# Mutations in a minibinder modelled against a RelE/ParE family toxin

Target sequence: MEYYQEAWDFLMRVDEKTRAKIADNITKASCTLDPKLLKKLTGEVWEFRTLYNSKQYRMLAFWDKRDKEQTLVIATHGFVKKVGKVPQKEIDKTTNIMKEYFNNKK

Starting binder sequence: SRRLKHRIRINGVVADVYVEVDESGRKRYEIPYYLESDGRLSPLNMDEVRAKLSPEELSFVEYLARKAAQ

The predicted pose of the binder on its target:
């Protein structure tokens, strides 16, 4: 699991209990296909999901599967979701980071 | 052999969390830290790490490592 700077900064901005809950749920999602914890948004963009203290936390990510022995999950950033669907601007941010990631890696 | 579980980017520092299973079946973790500059990683000692990361950041890196080694 790789955490980019913005994803880390989001985790450090939340309180310690919330931070631990988000991290624990990300760990569970890597072991269990539970749509409460991990859901595909579109194409290659995924969301890690945490419901805690009546707030809906999201961490957006994409996968690098080019190494057959080790799939990397790259967390790009996090936010607190309002009611409704994930805003397109958040999906676009992850998509743009993903394009840069694959363009820079040989 | 050891496996890379996490790579964490913190203000130009990279923390790599490795987990290894010993002969008794116990899991151990190791966290090498690096300075990232121009796409290159240079090792940091813990005095340098403590000068760059807050105690809260170091504590959370250790938390992620402990959880990965469970």
């Amino acid at each position: 699991m790789e955490y980019y700077q913005e994803a880390w900064d989001f985790l450090m901005r939340v309180d310690e209990k919330t931070r631990a809950k988000i991290a624990d749920n990300i760990t569970k999602a890597s072991c269990t296909l539970d749509p409460k914890l991990l859901k595909k948004l579109t194409g290659e963009v995924w969301e890690f999901r945490t419901l805690y203290n009546s707030k809906q936390y999201r961490m957006l990510a994409f996968w690098d599967k080019r190494d057959k022995e080790q799939t990397l999950v790259i967390a790009t950033h996090g936010f607190v979701k309002k009611v409704g669907k994930v805003p397109q601007k958040e999906i676009d941010k992850t998509t743009n980071i993903m394009k840069e990631y694959f363009n820079n890696k040989k | 052999s050891r496996r890379l579980k996490h790579r964490i980017r913190i203000n130009g520092v990279v923390a790599d969390v490795y987990v290894e299973v010993d002969e008794s079946g116990r899991k151990r973790y190791e966290i090498p830290y690096y300075l990232e500059s121009d796409g290159r990683l240079s090792p940091l000692n813990m005095d340098e790490v403590r000068a760059k990361l807050s105690p809260e950041e170091l504590s959370f890196v250790e938390y992620l490592a402990r959880k990965a080694a469970q």

The target is a RelE/ParE family toxin of a type II toxin-antitoxin system from the Bacteroidota/Chlorobiota group, and the binder is a 70-residue miniprotein. The site lies mostly near the target's N-terminus. It comprises a short strand (Met1 to Tyr3), the loop residues Tyr4 and Gln70, and a helical surface formed by Gln5, Trp8, Leu11, Met12, Arg19, Ala20, Ala23 and Asp24. In the starting design, the binder's first strand pairs with the target strand, and its second helix lies against the helical surface.

All structures and effects on binding described here are estimates from structure prediction, not experimental measurements. Each step makes one mutation in the reference, which is the best design up to that point, and is compared with it.

## 1. Glutamate 57 to lysine

With glutamate 57 changed to lysine, predicted binding is much weaker. In the reference, this glutamate in the binder's second helix hydrogen-bonds to target Trp8 and packs against both Trp8 and Met12. The mutant has no reliably modelled pose. A carboxylate can accept a hydrogen bond from the tryptophan ring's NH, whereas a charged lysine cannot, so loss of that bond is a plausible cause. The starting design remains the reference.

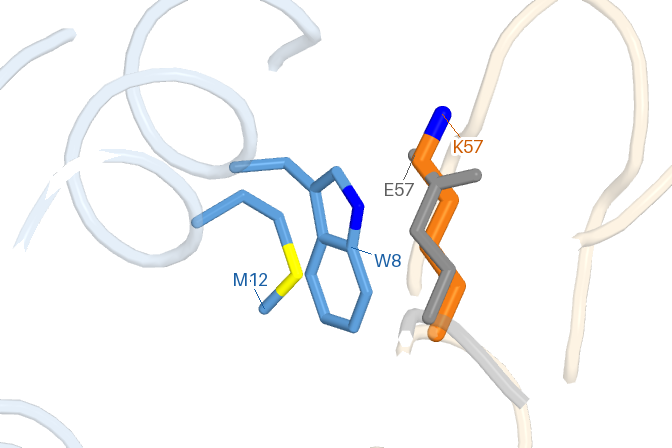
Glutamate 57 to lysine beside target Trp8 and Met12, with the old side chain in gray, the new one in orange and target residues in blue. Here and below, any dashes link polar atoms that lie close in one sampled model; only those that persist from model to model count as bonds in the text.

## 2. Leucine 64 to phenylalanine

The mutation of leucine 64 to phenylalanine comes out behind in the prediction. The leucine, also in the second helix, only grazes target Tyr3, Trp8 and Ala23, while the larger ring packs against Tyr3, Leu11 and Ala23. Nearby, binder His6 leaves target Met1 to pack on and hydrogen-bond to Tyr3, and binder Tyr63 reaches target Ala23.

These added contacts do not explain the loss. The ring may be a little too bulky for its place, and it is not kept.

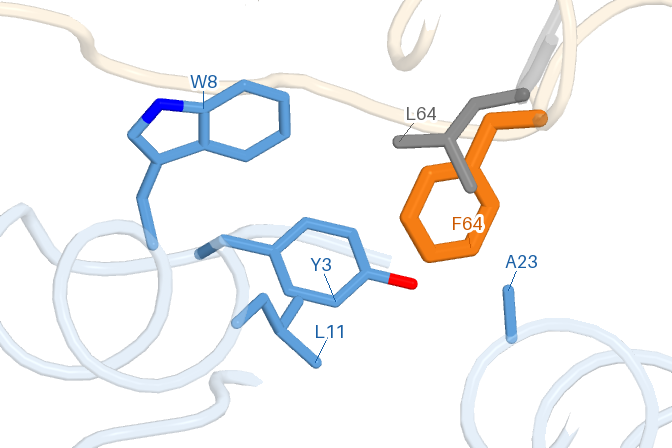
Leucine 64 to phenylalanine, with target Tyr3, Trp8, Leu11 and Ala23.

## 3. Histidine 6 to glutamate

Changing histidine 6 to glutamate leaves predicted binding about the same. Either side chain at this position in the first strand rests against target Met1, although in the mutant binder Ile8 no longer packs on target Tyr3. The Met1 contact seems not to require a ring or a particular charge. The reference retains histidine.

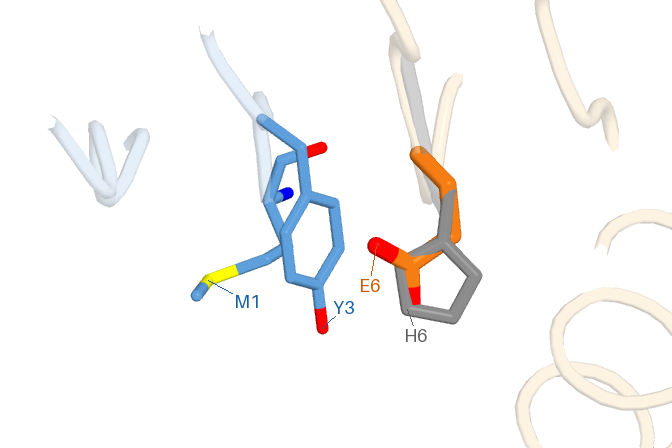
Histidine 6 to glutamate, with target Met1 and Tyr3.

## 4. Phenylalanine 60 to methionine

Replacing phenylalanine 60 with methionine gives a predicted loss. Phe60 projects from the binder's second helix into a largely nonpolar patch of the target, where it packs against Trp8, Leu11, Met12, Arg19 and Ala23. With methionine, the complex cannot be modelled with confidence. Methionine is also hydrophobic, but its narrow, flexible chain probably cannot cover the patch as a flat, rigid ring does. Phenylalanine stays.

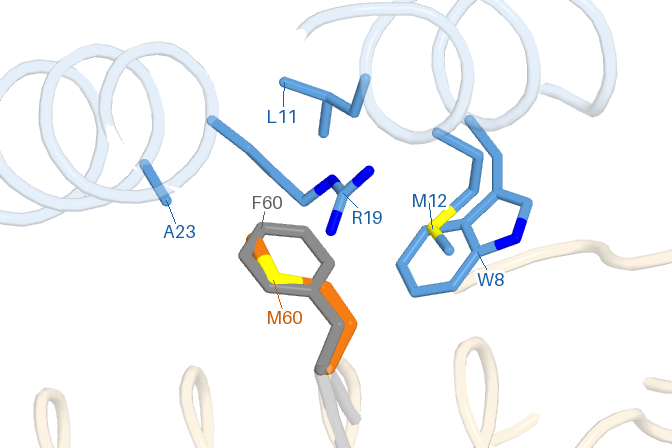
Phenylalanine 60 to methionine, with target Trp8, Leu11, Met12, Arg19 and Ala23.

## 5. Phenylalanine 60 to leucine

Leucine in place of phenylalanine 60 is strongly disfavored by the calculation and is not adopted. No dependable pose emerges to show what becomes of the packing between target Trp8 and Ala23. Leucine is shorter than phenylalanine and suits a helix well, so the likelier problem is fit against the target. Taken with methionine, it suggests that this patch needs the reach and shape of a ring as well as hydrophobicity.

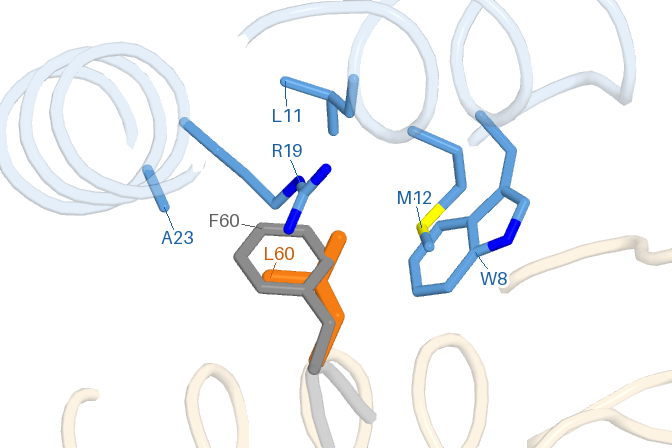
Phenylalanine 60 to leucine, with target Trp8, Leu11, Met12, Arg19 and Ala23.

## 6. Leucine 64 to alanine

When leucine 64 is shortened to alanine, the modelled interface deteriorates sharply. The mutant's placement on the target is uncertain, even though the leucine has only marginal contact with target Tyr3, Trp8 and Ala23. Leucine may fill space at the interface or support the binder's own packing in a way that those contacts understate. Since phenylalanine also falls behind, a medium-sized nonpolar side chain appears to fit best, and leucine is retained.

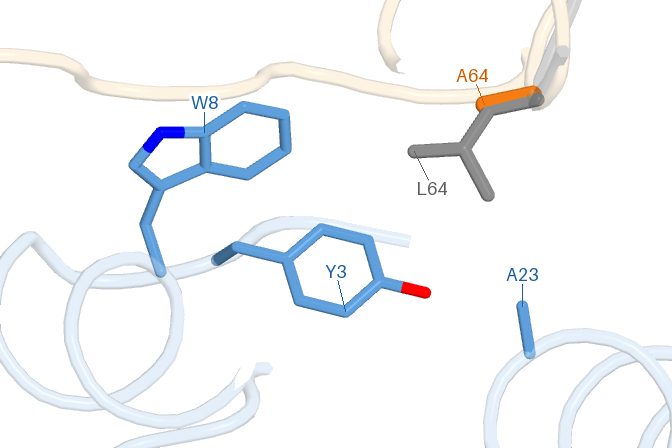
Leucine 64 to alanine, with target Tyr3, Trp8 and Ala23.

## 7. Asparagine 11 to serine

Asparagine 11 to serine comes out roughly level in the prediction. This binder residue sits in the loop after the first strand and hydrogen-bonds to target Gln5 through both its backbone and its side chain. Serine preserves the backbone bond alone. The side-chain bond therefore seems to add little, as is common where water can replace a polar partner. The reference is unchanged.

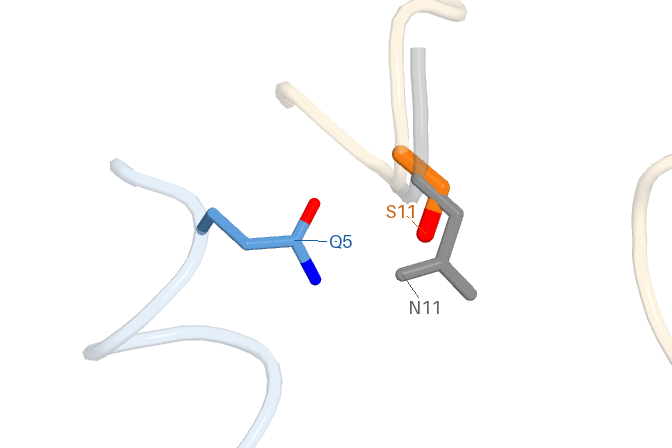
Asparagine 11 to serine, with target Gln5.

## 8. Glutamate 57 to arginine

Mutating glutamate 57 to arginine produces a large predicted loss. The reference's contacts with target Trp8 and Met12 give way to a model with no well-defined pose. Arginine has a long chain available for packing, but like lysine it is a hydrogen-bond donor and cannot replace the carboxylate as an acceptor for Trp8. Both mutations also reverse the charge, so they do not separate these effects. Glutamate is kept.

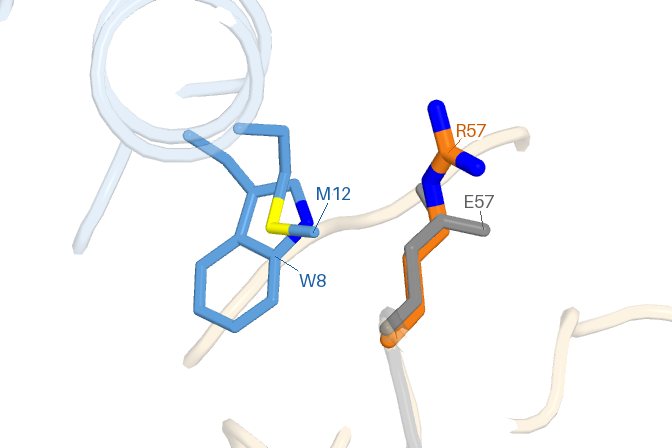
Glutamate 57 to arginine, with target Trp8 and Met12.

## 9. Arginine 3 to valine

With arginine 3 changed to valine, predicted binding is stronger. The position lies early in the binder's first strand, and neither side chain makes persistent contact with the target, so direct contacts do not account for the gain. Valine is branched at its beta carbon and favors extended backbone conformations, which could steady the strand that pairs with the target. The Val3 design becomes the reference.

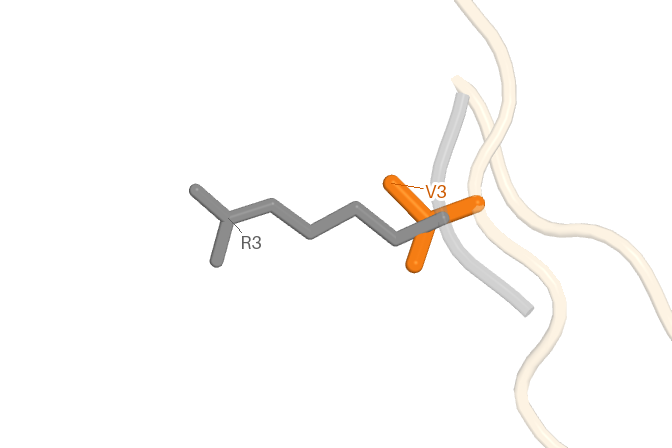
Arginine 3 to valine, with no target residue near enough to be drawn.

## 10. Glutamate 56 to alanine

The change from glutamate 56 to alanine is disfavored by the calculation. In the current reference, this residue of the second helix packs against target Met12 and forms a salt bridge with target Arg19. Alanine just brushes Met12 and has no charge to offer Arg19. The loss probably reflects removal of a side chain whose nonpolar stem and acidic tip each find a suitable partner. Glu56 stays in the binder.

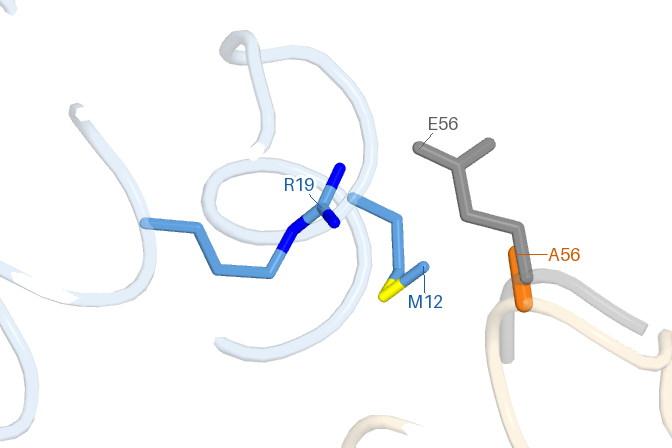
Glutamate 56 to alanine, with target Met12 and Arg19.

## 11. Tyrosine 63 to histidine

Tyrosine 63 to histidine yields a predicted loss. From the binder's second helix, the tyrosine packs on target Ala20 and hydrogen-bonds to target Asp24, whereas histidine makes only glancing contact with either. Histidine is aromatic and can donate a hydrogen bond, but it is shorter. It likely lacks the reach to cover the small alanine and meet the aspartate together. The mutation is dropped.

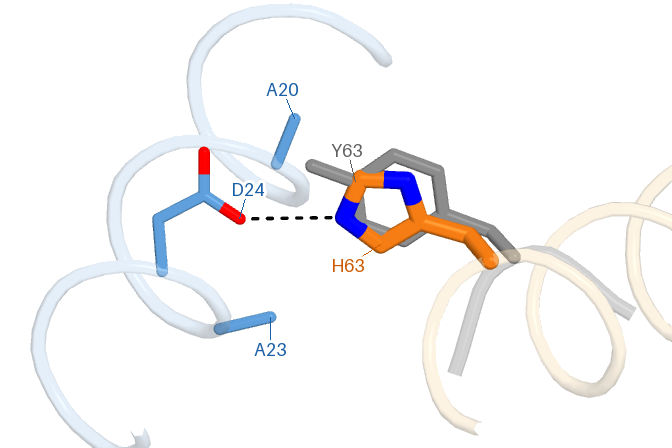
Tyrosine 63 to histidine, with target Ala20, Ala23 and Asp24.

## 12. Glutamate 56 to phenylalanine

Substituting phenylalanine for glutamate 56 comes out far behind in the prediction, and the reference stands. Glutamate engages target Met12 and Arg19, but the mutant settles into no trustworthy pose. Although an aromatic ring can in principle pack against methionine, it cannot form the salt bridge. As with alanine, the missing charge may matter, and the added bulk could explain why this loss is larger.

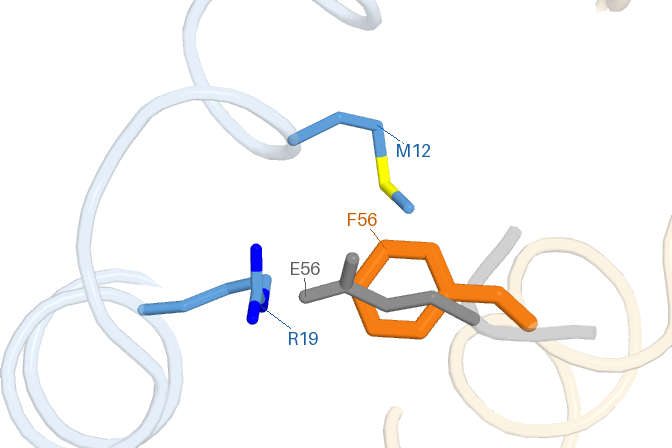
Glutamate 56 to phenylalanine, with target Met12 and Arg19.

## 13. Arginine 9 to glycine

On changing arginine 9 to glycine, the modelled interface deteriorates. Arg9, in the binder's first strand, forms a salt bridge with target Glu2 and pairs through its backbone with target Tyr3. Glycine has neither interaction and only skims target Tyr3, Gln5 and Trp8. Binder Ile8 also loses its packing on target Tyr3, and binder Asn11 loses its side-chain bond to target Gln5.

Glycine removes the charge and makes the backbone more flexible, and either effect could loosen the strand pairing. Arginine is retained.

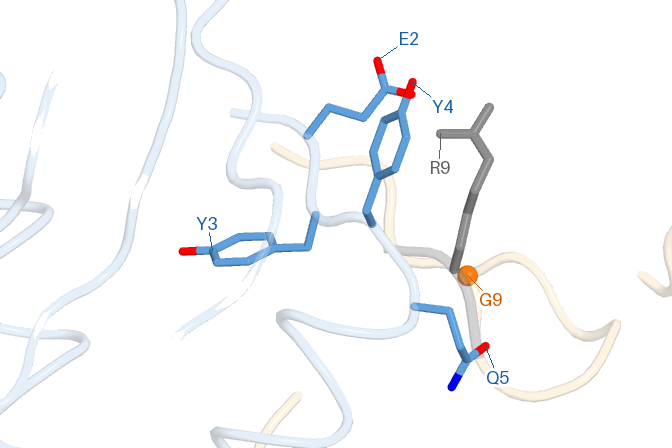
Arginine 9 to glycine, with target Glu2, Tyr3, Tyr4 and Gln5.

## 14. Glutamate 57 to leucine

Predicted binding is far weaker when glutamate 57 becomes leucine. Leucine might be expected to suit the nonpolar surfaces of target Trp8 and Met12, yet no credible pose results. Because it is neutral, the losses at this position are unlikely to arise only from introducing a positive charge. The common factor is removal of the carboxylate and its hydrogen bond to Trp8. The reference keeps Glu57.

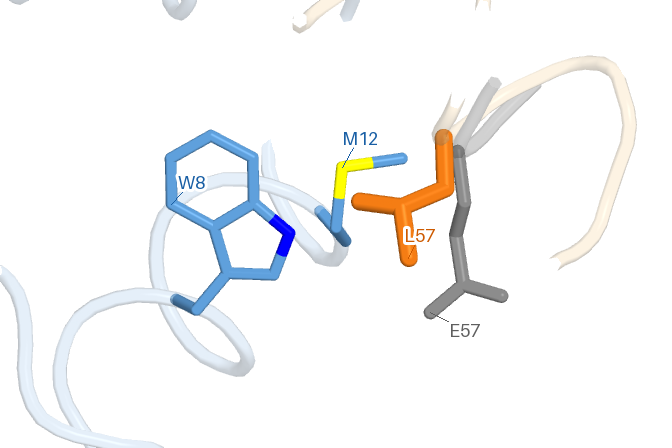
Glutamate 57 to leucine, with target Trp8 and Met12.

## 15. Isoleucine 10 to asparagine

The mutation of isoleucine 10 to asparagine brings a large predicted loss and is not carried forward. Ile10 lies at the end of the binder's first strand and packs against target Trp8. The mutant has no reliable pose, so its contacts offer no explanation. One possibility is that the asparagine amide, with its particular shape and need for hydrogen-bond partners, fits poorly in the space beside the tryptophan.

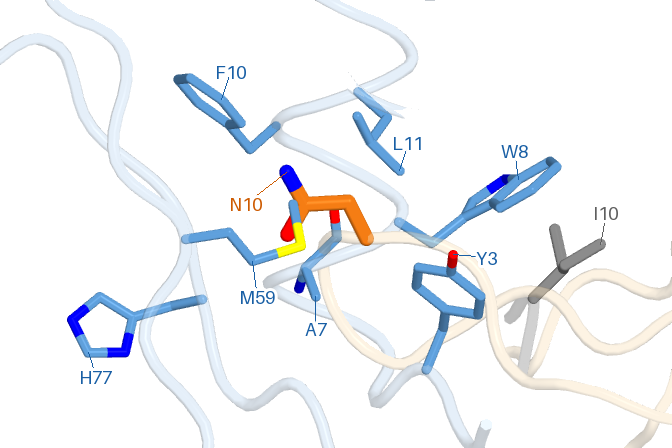
Isoleucine 10 to asparagine, laid onto the earlier design's pose, with target Tyr3, Ala7, Trp8, Phe10, Leu11, Met59 and His77.

## 16. Isoleucine 10 to serine

With isoleucine 10 changed to serine, the modelled interface improves greatly. Serine still packs on target Trp8, and the surrounding contacts shift. Binder Arg9 gains a backbone hydrogen bond to target Gln5, and binder Leu64 now packs on target Trp8. The binder gives up the packing of His6 on target Met1 and of Ile8 on target Tyr3, along with the side-chain bond from Asn11 to target Gln5.

A smaller side chain may let the strand settle closer, extending the backbone pairing and bringing the helix onto Trp8. Serine and asparagine are both polar, so their opposite outcomes point to size and shape more than polarity. The design with Val3 and Ser10 becomes the reference.

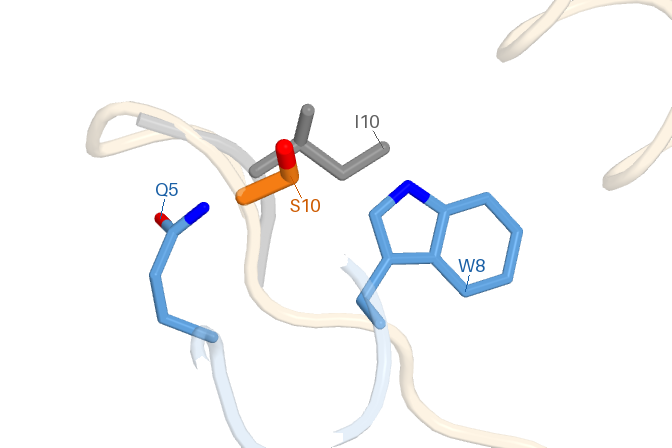
Isoleucine 10 to serine, with target Gln5 and Trp8.

## 17. Glutamate 57 to phenylalanine

Changing glutamate 57 to phenylalanine is heavily disfavored by the calculation. In the new reference, the glutamate still hydrogen-bonds to target Trp8 and packs on Trp8 and Met12. The mutant cannot be positioned with confidence. Any aromatic packing on the tryptophan apparently fails to compensate for the lost carboxylate, even with Ser10 in the binder. The mutation is discarded.

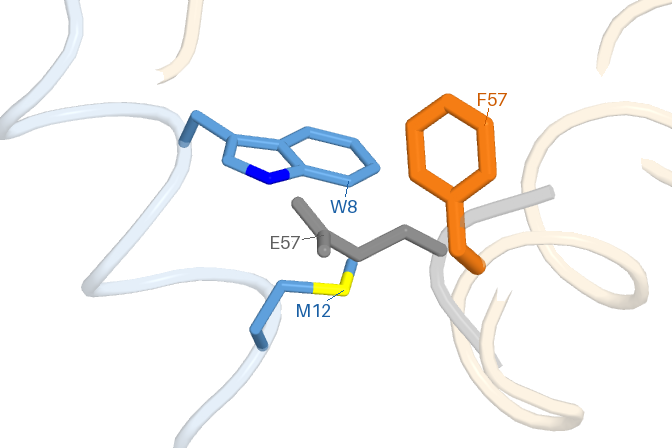
Glutamate 57 to phenylalanine, with target Trp8 and Met12.

## 18. Glutamate 57 to alanine

Alanine in place of glutamate 57 comes out far behind in the prediction, leaving the reference as it is. It removes the group that bonds to target Trp8 and most of the chain that packs on Trp8 and Met12, and again the pose is unresolved. Alanine is small and favors helices, so crowding is an unlikely cause. Positive, aliphatic, aromatic and small replacements all incur large predicted losses, which suggests that the glutamate's own interactions help fix the binder in place.

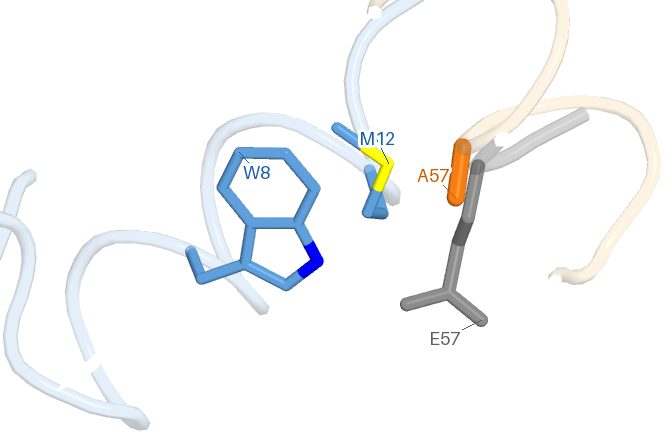
Glutamate 57 to alanine, with target Trp8 and Met12.

## The final design

The best design overall comes from step 16 and carries two mutations, arginine 3 to valine and isoleucine 10 to serine. Its predicted binding is much stronger than that of the starting design, and its interface is modelled with confidence.

Final binder sequence: SRVLKHRIRSNGVVADVYVEVDESGRKRYEIPYYLESDGRLSPLNMDEVRAKLSPEELSFVEYLARKAAQ

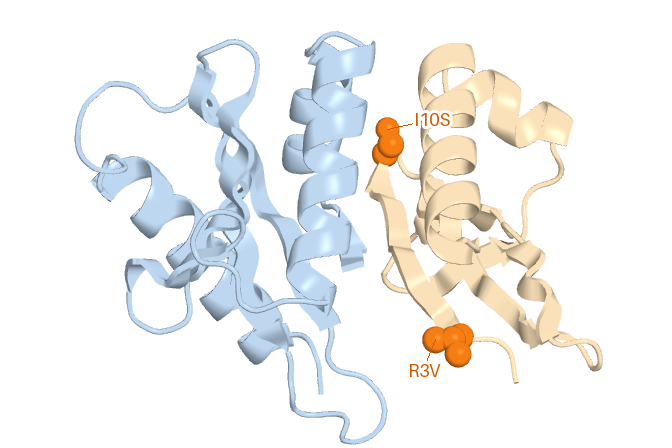
The whole final complex, with the target in pale blue, the binder in pale orange and the side chains that differ from the start as orange spheres.

## What the predictions favor against this target

The predictions favor a binder that surrounds target Trp8, which in the final model contacts binder Ile8, Ser10, Glu57, Phe60, Val61 and Leu64. On the binder's helix, they call for glutamate at 57 to accept the tryptophan's hydrogen bond, an aromatic ring at 60 to span the nonpolar patch, and a medium-sized aliphatic side chain at 64. At the margins of that patch, they favor glutamate at 56 opposite target Arg19, and tyrosine at 63 to reach target Ala20 and Asp24.

The binder's first strand supplies the rest of the modelled interface, through backbone bonds to target Met1, Tyr3, Gln5 and Gln70. Here the calculation prefers arginine at 9 opposite target Glu2, a small serine at 10, and valine at 3, whose benefit appears indirect. Binder positions 6 and 11 each tolerate the one replacement tried.

The changes to avoid, on these predictions, are removing the carboxylate at 56 or 57, exchanging the ring at 60 for an aliphatic chain, shortening 63, and markedly shrinking or enlarging 64. Glycine at 9 and asparagine at 10 are likewise disfavored.